The binder covers a patch of an Ig-like domain-containing protein from Percomorphaceae fish, where strands bearing aromatic and charged side chains lie beside a long loop. The starting design is a 91-residue minibinder that meets this surface with its second and third helices. All structures and outcomes here are model predictions, and none has been checked by experiment.

Target sequence: MAAPGDDVILPCQLEPREDVRDKTVEWSKPDLKPDPSDRLSRVGYVHLYRDKQEVPDMKIPAYAQRTALFTDALKEGNISLKIVNVTLADTGRYRCYVPKLDCYSIVELVVGDDALRK

Starting binder: QRERERGGTRRERERERERERREREREHARNRREFRRLMRQLREAGATREQLGYQARAFAHAIDTDEQPMIPTVLARAAELLAVVRAEAAQ

Predicted complex (target, then binder):
């Protein structure tokens, strides 16, 4: 549903609404296959929020400085993720997860050159 | 007015929660042992400080948040890194 270069919002809203500013919030790609060229053999974290701030060290480098939560919305349990300047490589399933609440959902992003052209 | 206690039912729920906690703790202990083994092997094979540091942080995060779905992935990535490091050392 998105074109390369777009900014997108992956929706995730907790039900019931709950303040998660003091909790860990994780976005990951659960289906990410190992990349043999990745010399660190990284796991699939897209965005990690912990201790009231982003933890950028854990992210896949491709998402470095390209993701954000909506800080004002966290107190209402809105943990939607903004991804800036998407590429075809961003296509896939994403999981939003709050470990303390043990709840998650899956959001699929399709970045569309293949859908539009091919 | 004070909280009315239903001893058997409350005790049953307490016992079940404690059993579940102990099972989770045992699983974490097994995972920590496996991870330590992988880290020793990585160091012995010559993994860089950056490689070791990333794997340690990923595992610590998964354990600290009780993130069960990611623990197998973290262990798998460490094992994959070990294979890569060994292959390079064998050249």
């Amino acid at each position: 549903m998105a074109a390369p270069g777009d900014d997108v919002i992956l929706p995730c809203q907790l039900e019931p609404r709950e303040d998660v500013r003091d909790k860990t919030v994780e976005w990951s790609k659960p289906d990410l296959k190992p990349d043999p060229s990745d010399r660190l053999s990284r796991v699939g974290y897209v965005h990690l929020y912990r201790d009231k701030q982003e933890v950028p060290d854990m992210k896949i480098p491709a998402y470095a400085q390209r993701t954000a939560l909506f800080t004002d919305a966290l107190k209402e349990g809105n943990i939607s993720l903004k991804i800036v300047n998407v590429t075809l490589a961003d296509t896939g399933r994403y999981r939003c997860y709050v470990p303390k609440l043990d709840c998650y959902s899956i959001v699929e992003l399709v970045v569309g050159d293949d859908a539009l052209r091919k | 007015q004070r909280e009315r206690e239903r001893g058997g039912t409350r005790r049953e729920r307490e016992r079940e929660r404690e059993r579940e906690r102990r099972e989770r703790e045992r699983e974490h202990a097994r995972n920590r042992r496996e991870f330590r083994r992988l880290m020793r092997q990585l160091r012995e094979a010559g993994a860089t400080r950056e490689q070791l540091g990333y794997q340690a942080r990923a595992f610590a995060h998964a354990i600290d948040t009780d993130e069960q779905p990611m623990i197998p992935t973290v262990l798998a990535r460490a094992a994959e890194l070990l294979a890569v490091v060994r292959a390079e050392a064998a050249q």

Q: In trial 1, what does H61Y/L81Y do to the starting design?

A: Predicted binding is far weaker. Binder H61, in helix 2, hydrogen bonds to target E26 and R50 and rests against Y45 and L48, while binder L81, in helix 3, touches target S41. With both tyrosines, the binder cannot be placed reliably. Crowding is plausible, but either replacement could be responsible.

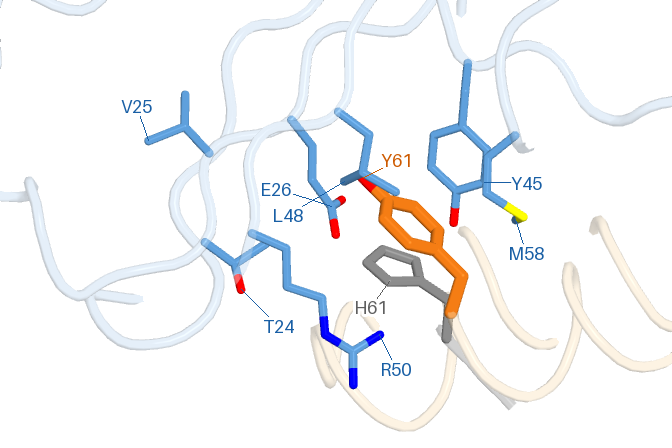
H61Y laid onto the earlier pose near target E26, Y45, L48 and R50, with the old side chain gray, the new one orange and target residues blue. These views use one predicted model apiece and draw its polar contacts as dashes; some don't hold up in repeat predictions, and the text doesn't count them.

Q: Trial 2 tries N31Q in helix 1. How does it fare?

A: It ranks higher and becomes the best design so far. Neither asparagine nor glutamine makes steady contact with the target, and binder Q55 loses a hydrogen bond to the backbone of target S41, so the contacts do not explain the gain. Glutamine generally suits a helix better, which may help.

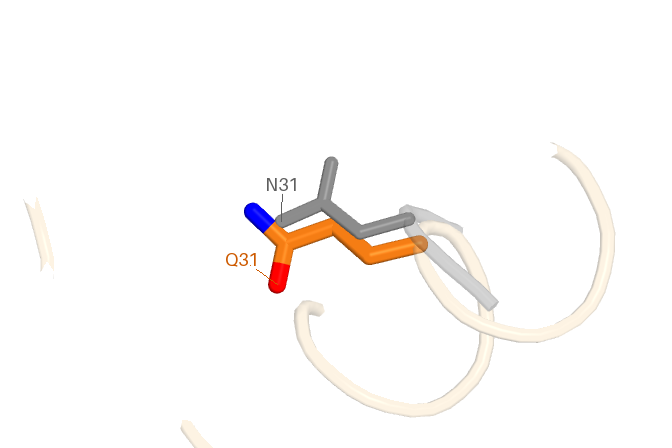
N31Q, with no target residue close enough to be drawn.

Q: What happens with H61K in trial 3?

A: Predicted affinity is much lower. The histidine hydrogen bonds to target E26 and R50 and nestles among Y45, L48 and M58; with lysine, no dependable binding pose emerges. A compact ring with polar nitrogens probably suits this mixed site better than a flexible chain bringing positive charge near R50.

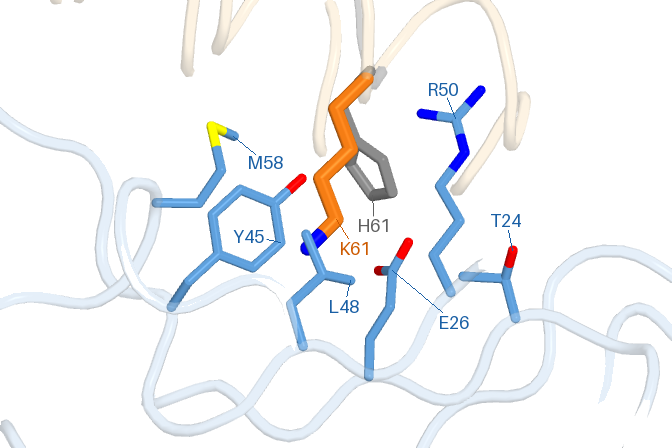
H61K laid onto the earlier pose, among target E26, Y45, L48, R50 and M58.

Q: What comes of Y54Q/R77A in trial 4?

A: The pair is strongly disfavored by the calculation. Binder Y54, in helix 2, lies against target L40 and R42 and hydrogen bonds to the V43 backbone. Binder R77, in helix 3, bonds to the backbone of target L32 and R42 and stretches along P34, S41 and V43. The variant's placement is uncertain, likely because it gives up much of this grip on the long loop, though the two effects cannot be separated.

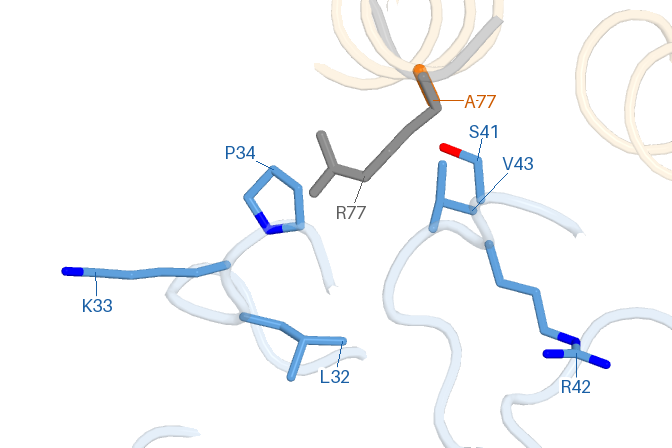
R77A laid onto the earlier pose, beside target L32, P34, S41, R42 and V43.

Q: Trial 5 makes R57V in helix 2. What follows?

A: This design is expected to be a far weaker binder. Binder R57 forms a salt bridge with target D57, and with valine the model finds no convincing pose. Losing the charge pair is a likely cause, and valine's branched side chain is also a poor fit for helices.

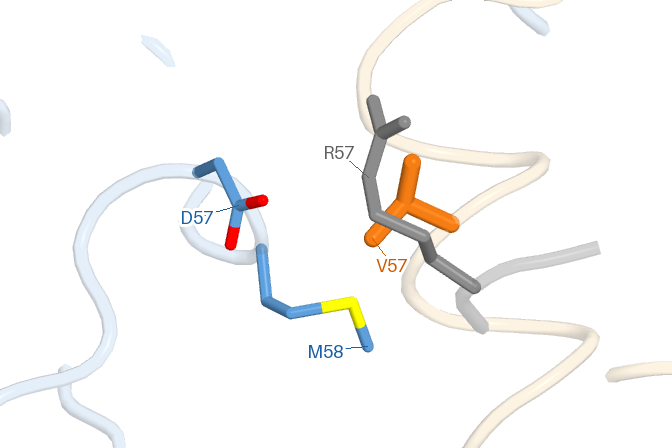
R57V laid onto the earlier pose, next to target D57 and M58.

Q: What does E67S, in the loop between helices 2 and 3, do in trial 6?

A: Predicted binding is stronger, and the replacement is carried forward. Binder E67 has a salt bridge with target R95, a hydrogen bond to Y45 and contact with Y97, but it also sits near the negative E26. Serine hydrogen bonds to E26 instead and touches P99. Elsewhere, binder H61, T65 and T73 gain contact with target V55, T24 and V43, respectively. Turning a repulsion into a hydrogen bond appears to be worth more than the lost contacts.

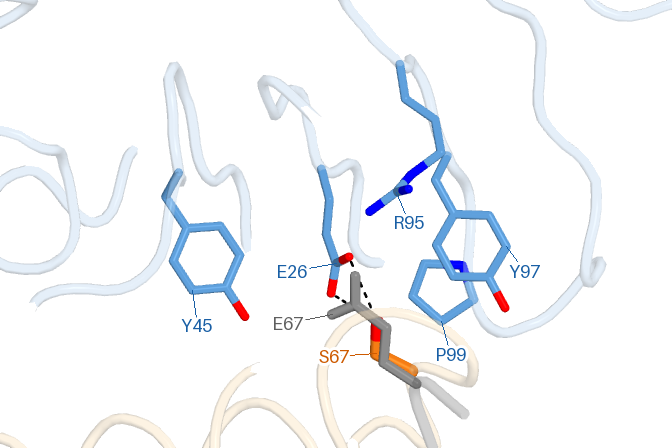
E67S with target E26, Y45, R95, Y97 and P99.

Q: How does A62L/P69F compare in trial 7?

A: It ranks about level with the best design so far and is not kept. In helix 2, leucine settles against target Y45, which alanine only grazes. In helix 3, phenylalanine keeps proline's contacts with target R95 and Y97 and adds Y104. However, binder H61 loses target V55, T65 loses P99, and R77 loses its bond to the L32 backbone. Gains and losses may simply cancel.

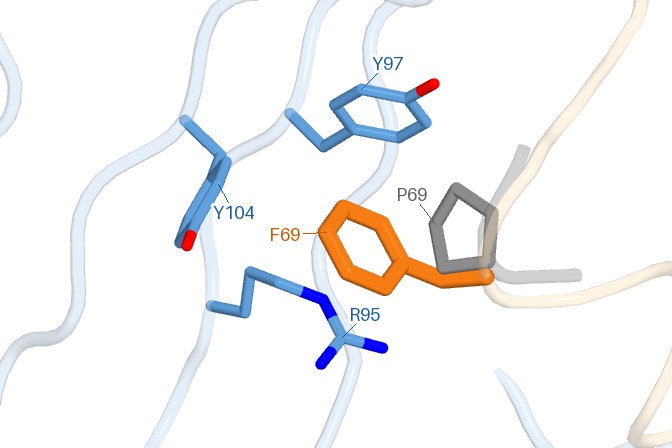
P69F beside target R95, Y97 and Y104.

Q: What is the effect of E50F/Q68E in trial 8?

A: Predicted affinity is lower, so both replacements are dropped. Binder E50, in helix 2, leans on target L40, which phenylalanine hardly reaches. In the binder's loop, Q68 makes a backbone hydrogen bond to target Y97, whereas E68 puts a negative charge near target D102. Poorer packing, repulsion or both could account for the result.

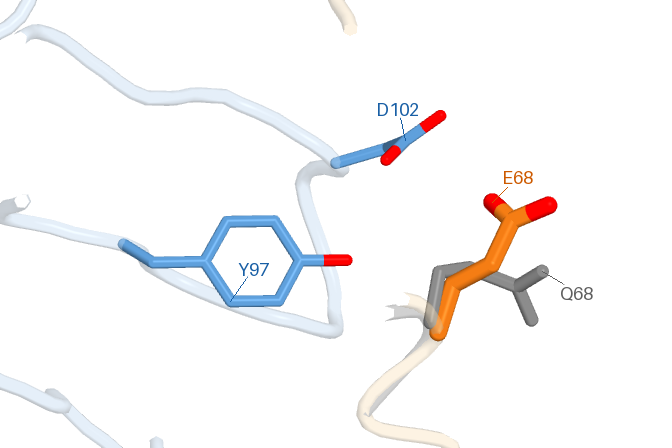
Q68E near target Y97 and D102.

Q: Trial 9 tests S67Y. What does the calculation say?

A: The design ranks much lower. Tyrosine hydrogen bonds to target R95 and lies against R95 and Y97, giving up serine's contacts with E26 and P99. Binder H61 shifts its contacts, and binder D64 and T65 lose their hold on target R50. Glutamate also reaches R95 and Y97 and also trails serine, suggesting that a small partner for E26 seats this loop better.

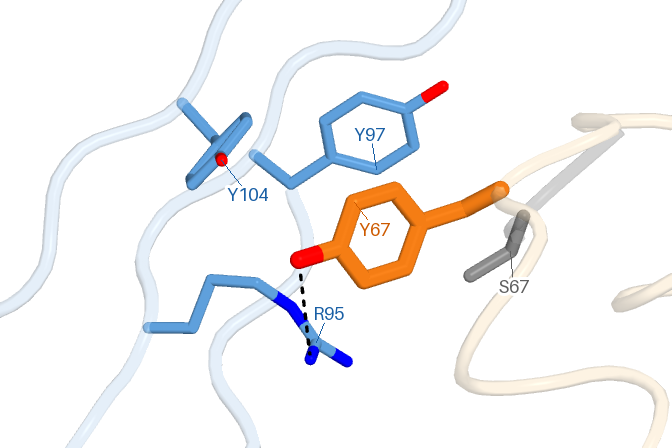
S67Y near target R95, Y97 and Y104, with the old binder laid onto the new pose.

Q: Where does T65A/T73E land in trial 10?

A: It is favored by the calculation and becomes the best design so far. At the end of helix 2, alanine keeps threonine's contacts with target T24 and P99 but lets go of R50. In helix 3, glutamate still touches target V43 and adds a hydrogen bond to the G44 backbone, while binder R77 gains contact with target S41. The new bond may help, as may replacing threonines with better helix formers, but neither replacement is tested alone.

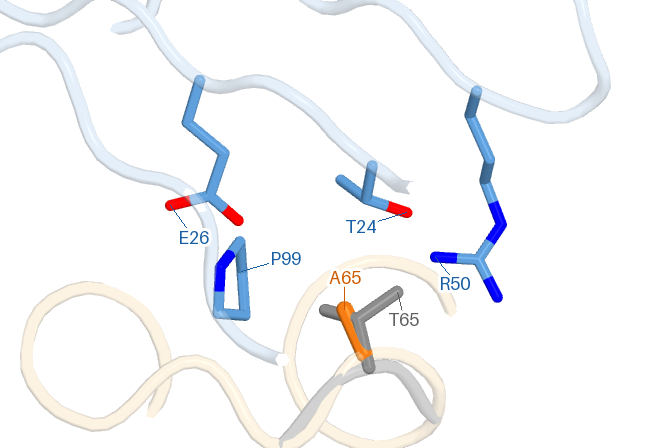
T65A among target T24, E26, R50 and P99.

Q: Trial 11 pairs V74A/E80I in helix 3. What is the result?

A: This variant is expected to be a stronger binder, and both replacements are kept. Alanine largely withdraws from target V43, while binder A58 gains contact with it. Isoleucine takes over glutamate's place against target P34, a nonpolar ring that should suit a hydrocarbon neighbor. Binder Q51 loses contact with target L40, and binder E88 loses its salt bridge with R39. Closer seating around V43 or a better match to P34 could explain the gain.

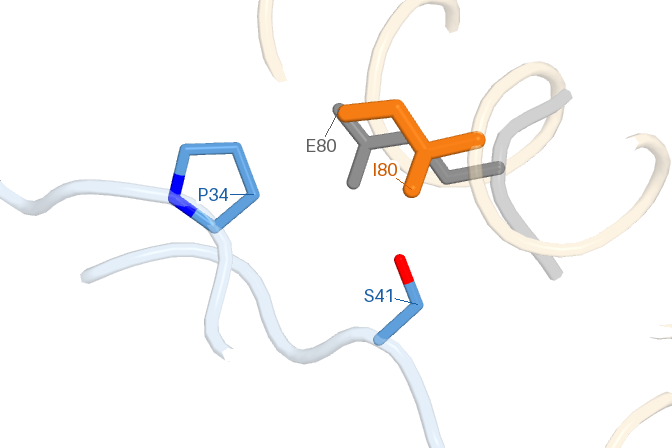
E80I beside target P34 and S41.

Q: What does A58G/D66E bring in trial 12?

A: Predicted binding is weaker. Glycine removes the helix 2 methyl group that meets target V43 and only brushes M58. Binder position 66, in the loop, makes little contact with either acid, and binder E73 loses its bond to the target G44 backbone. Lost packing and a more flexible helix are plausible causes, though D66E may contribute.

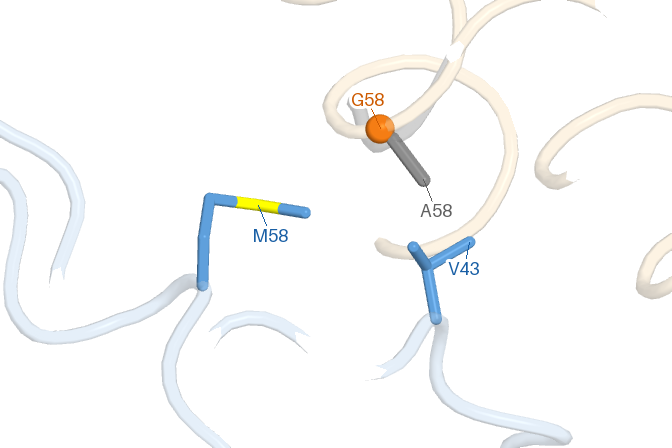
A58G near target V43 and M58.

Q: And A58W, in trial 13?

A: It ranks far below the best design so far. Tryptophan spreads across target V43, G44, Y45 and M58, and new contacts appear elsewhere, including a salt bridge from binder E73 to target R95. But binder Y54 loses target L40, Q55 loses its bond to the S41 backbone, and H61 loses V55. The bulky ring seems to push its neighbors out of place despite touching more of the target itself.

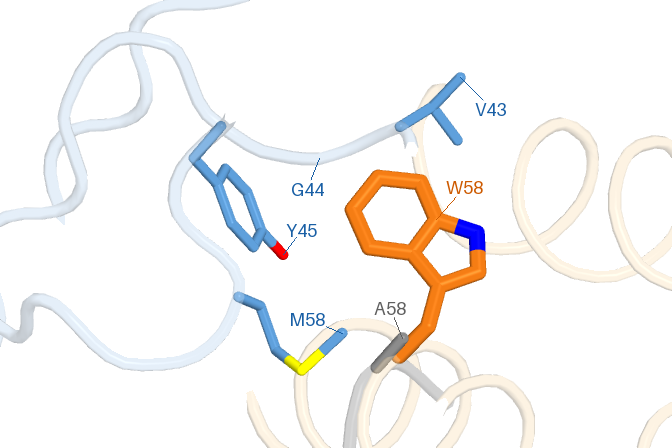
A58W against target V43, G44, Y45 and M58.

Q: How does R77K/I80T do in trial 14?

A: Predicted affinity is essentially unchanged, and the pair is not adopted. Lysine keeps the main-chain bond to target S41 and lies along S41, R42 and V43, but lacks arginine's bonds to the L32 and R42 backbone. Neither new residue holds target P34, while binder E88 regains its salt bridge with target R39. That may compensate, or the lost contacts may matter less than they appear to.

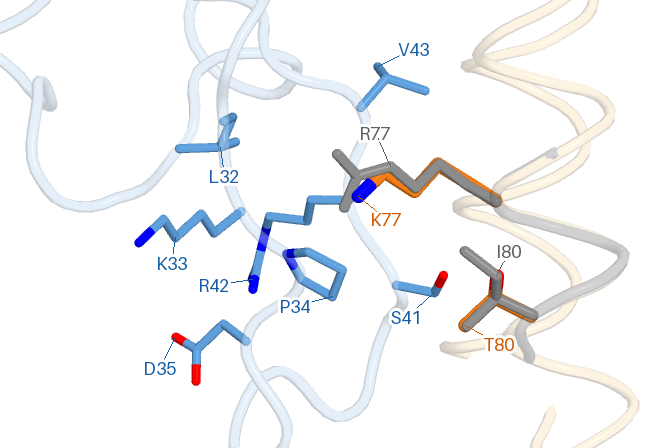
R77K/I80T along target L32, P34, S41, R42 and V43.

Q: Trial 15 makes H61Q/D64E in helix 2. What happens?

A: The calculation disfavors it heavily. Binder H61 now sits against target L48, V55 and M58, with a backbone hydrogen bond to R50, which binder D64 only skims. The variant has no trustworthy pose. Losing the histidine ring is the likelier cause, given the result with H61K, but D64E cannot be ruled out.

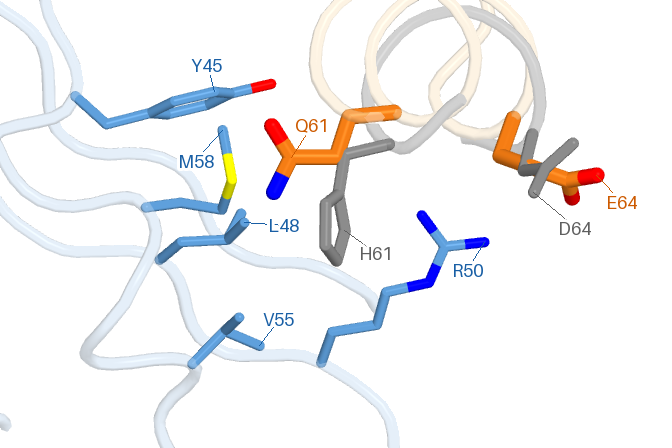
H61Q/D64E laid onto the earlier pose, near target Y45, L48, R50, V55 and M58.

Q: What does A65Y do in trial 16?

A: Predicted binding stays about the same, so alanine remains. Tyrosine trades contact with target T24 and P99 for contact with R50, and binder H61 also engages R50 more. This position seems to have room for a large side chain without benefiting from it.

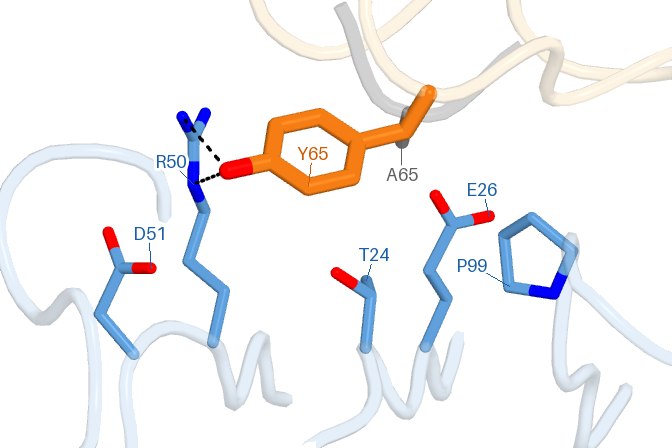
A65Y with target T24, E26, R50, D51 and P99.

The best design overall comes from trial 11 and carries N31Q/T65A/E67S/T73E/V74A/E80I. It ranks far higher than the start, and its interface is predicted with confidence.

Final binder: QRERERGGTRRERERERERERREREREHARQRREFRRLMRQLREAGATREQLGYQARAFAHAIDADSQPMIPEALARAAILLAVVRAEAAQ

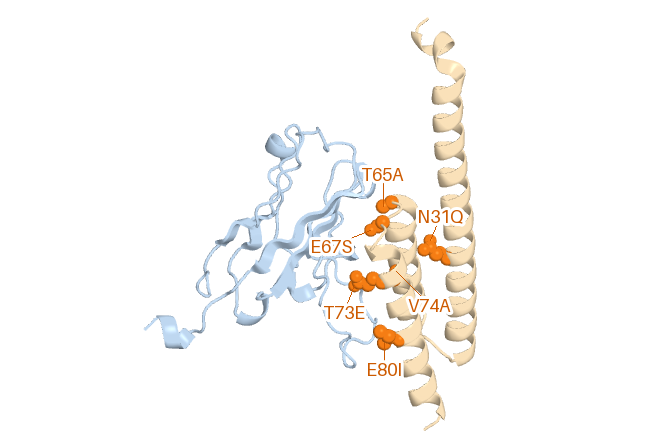
The final complex, with the target pale blue, the binder pale orange and side chains that differ from the start shown as orange spheres.

The predictions favor a binder that grips the target's long loop, especially R39 to G44, through backbone hydrogen bonds and close packing. Binder Q51, Y54, Q55, E73 and R77 supply the bonds, with Y54 adding an aromatic face. Position 77 appears to suit a long, basic side chain, with lysine tolerated alongside I80T. Near target V43, alanine is favored at binder position 58, and A74 with I80 is favored as a pair.

Further along, the calculations prefer histidine at binder position 61, against target L48, V55 and M58, and arginine over valine at 57, although its salt bridge is not a steady feature of the final model. Position 67 is best served by a small hydrogen bond donor facing target E26, while 65 accepts alanine or tyrosine. The predictions argue against bulk at 58 and 67, replacing H61, and removing Y54 and R77 together. They also suggest keeping acidic side chains away from target E26 and possibly D102.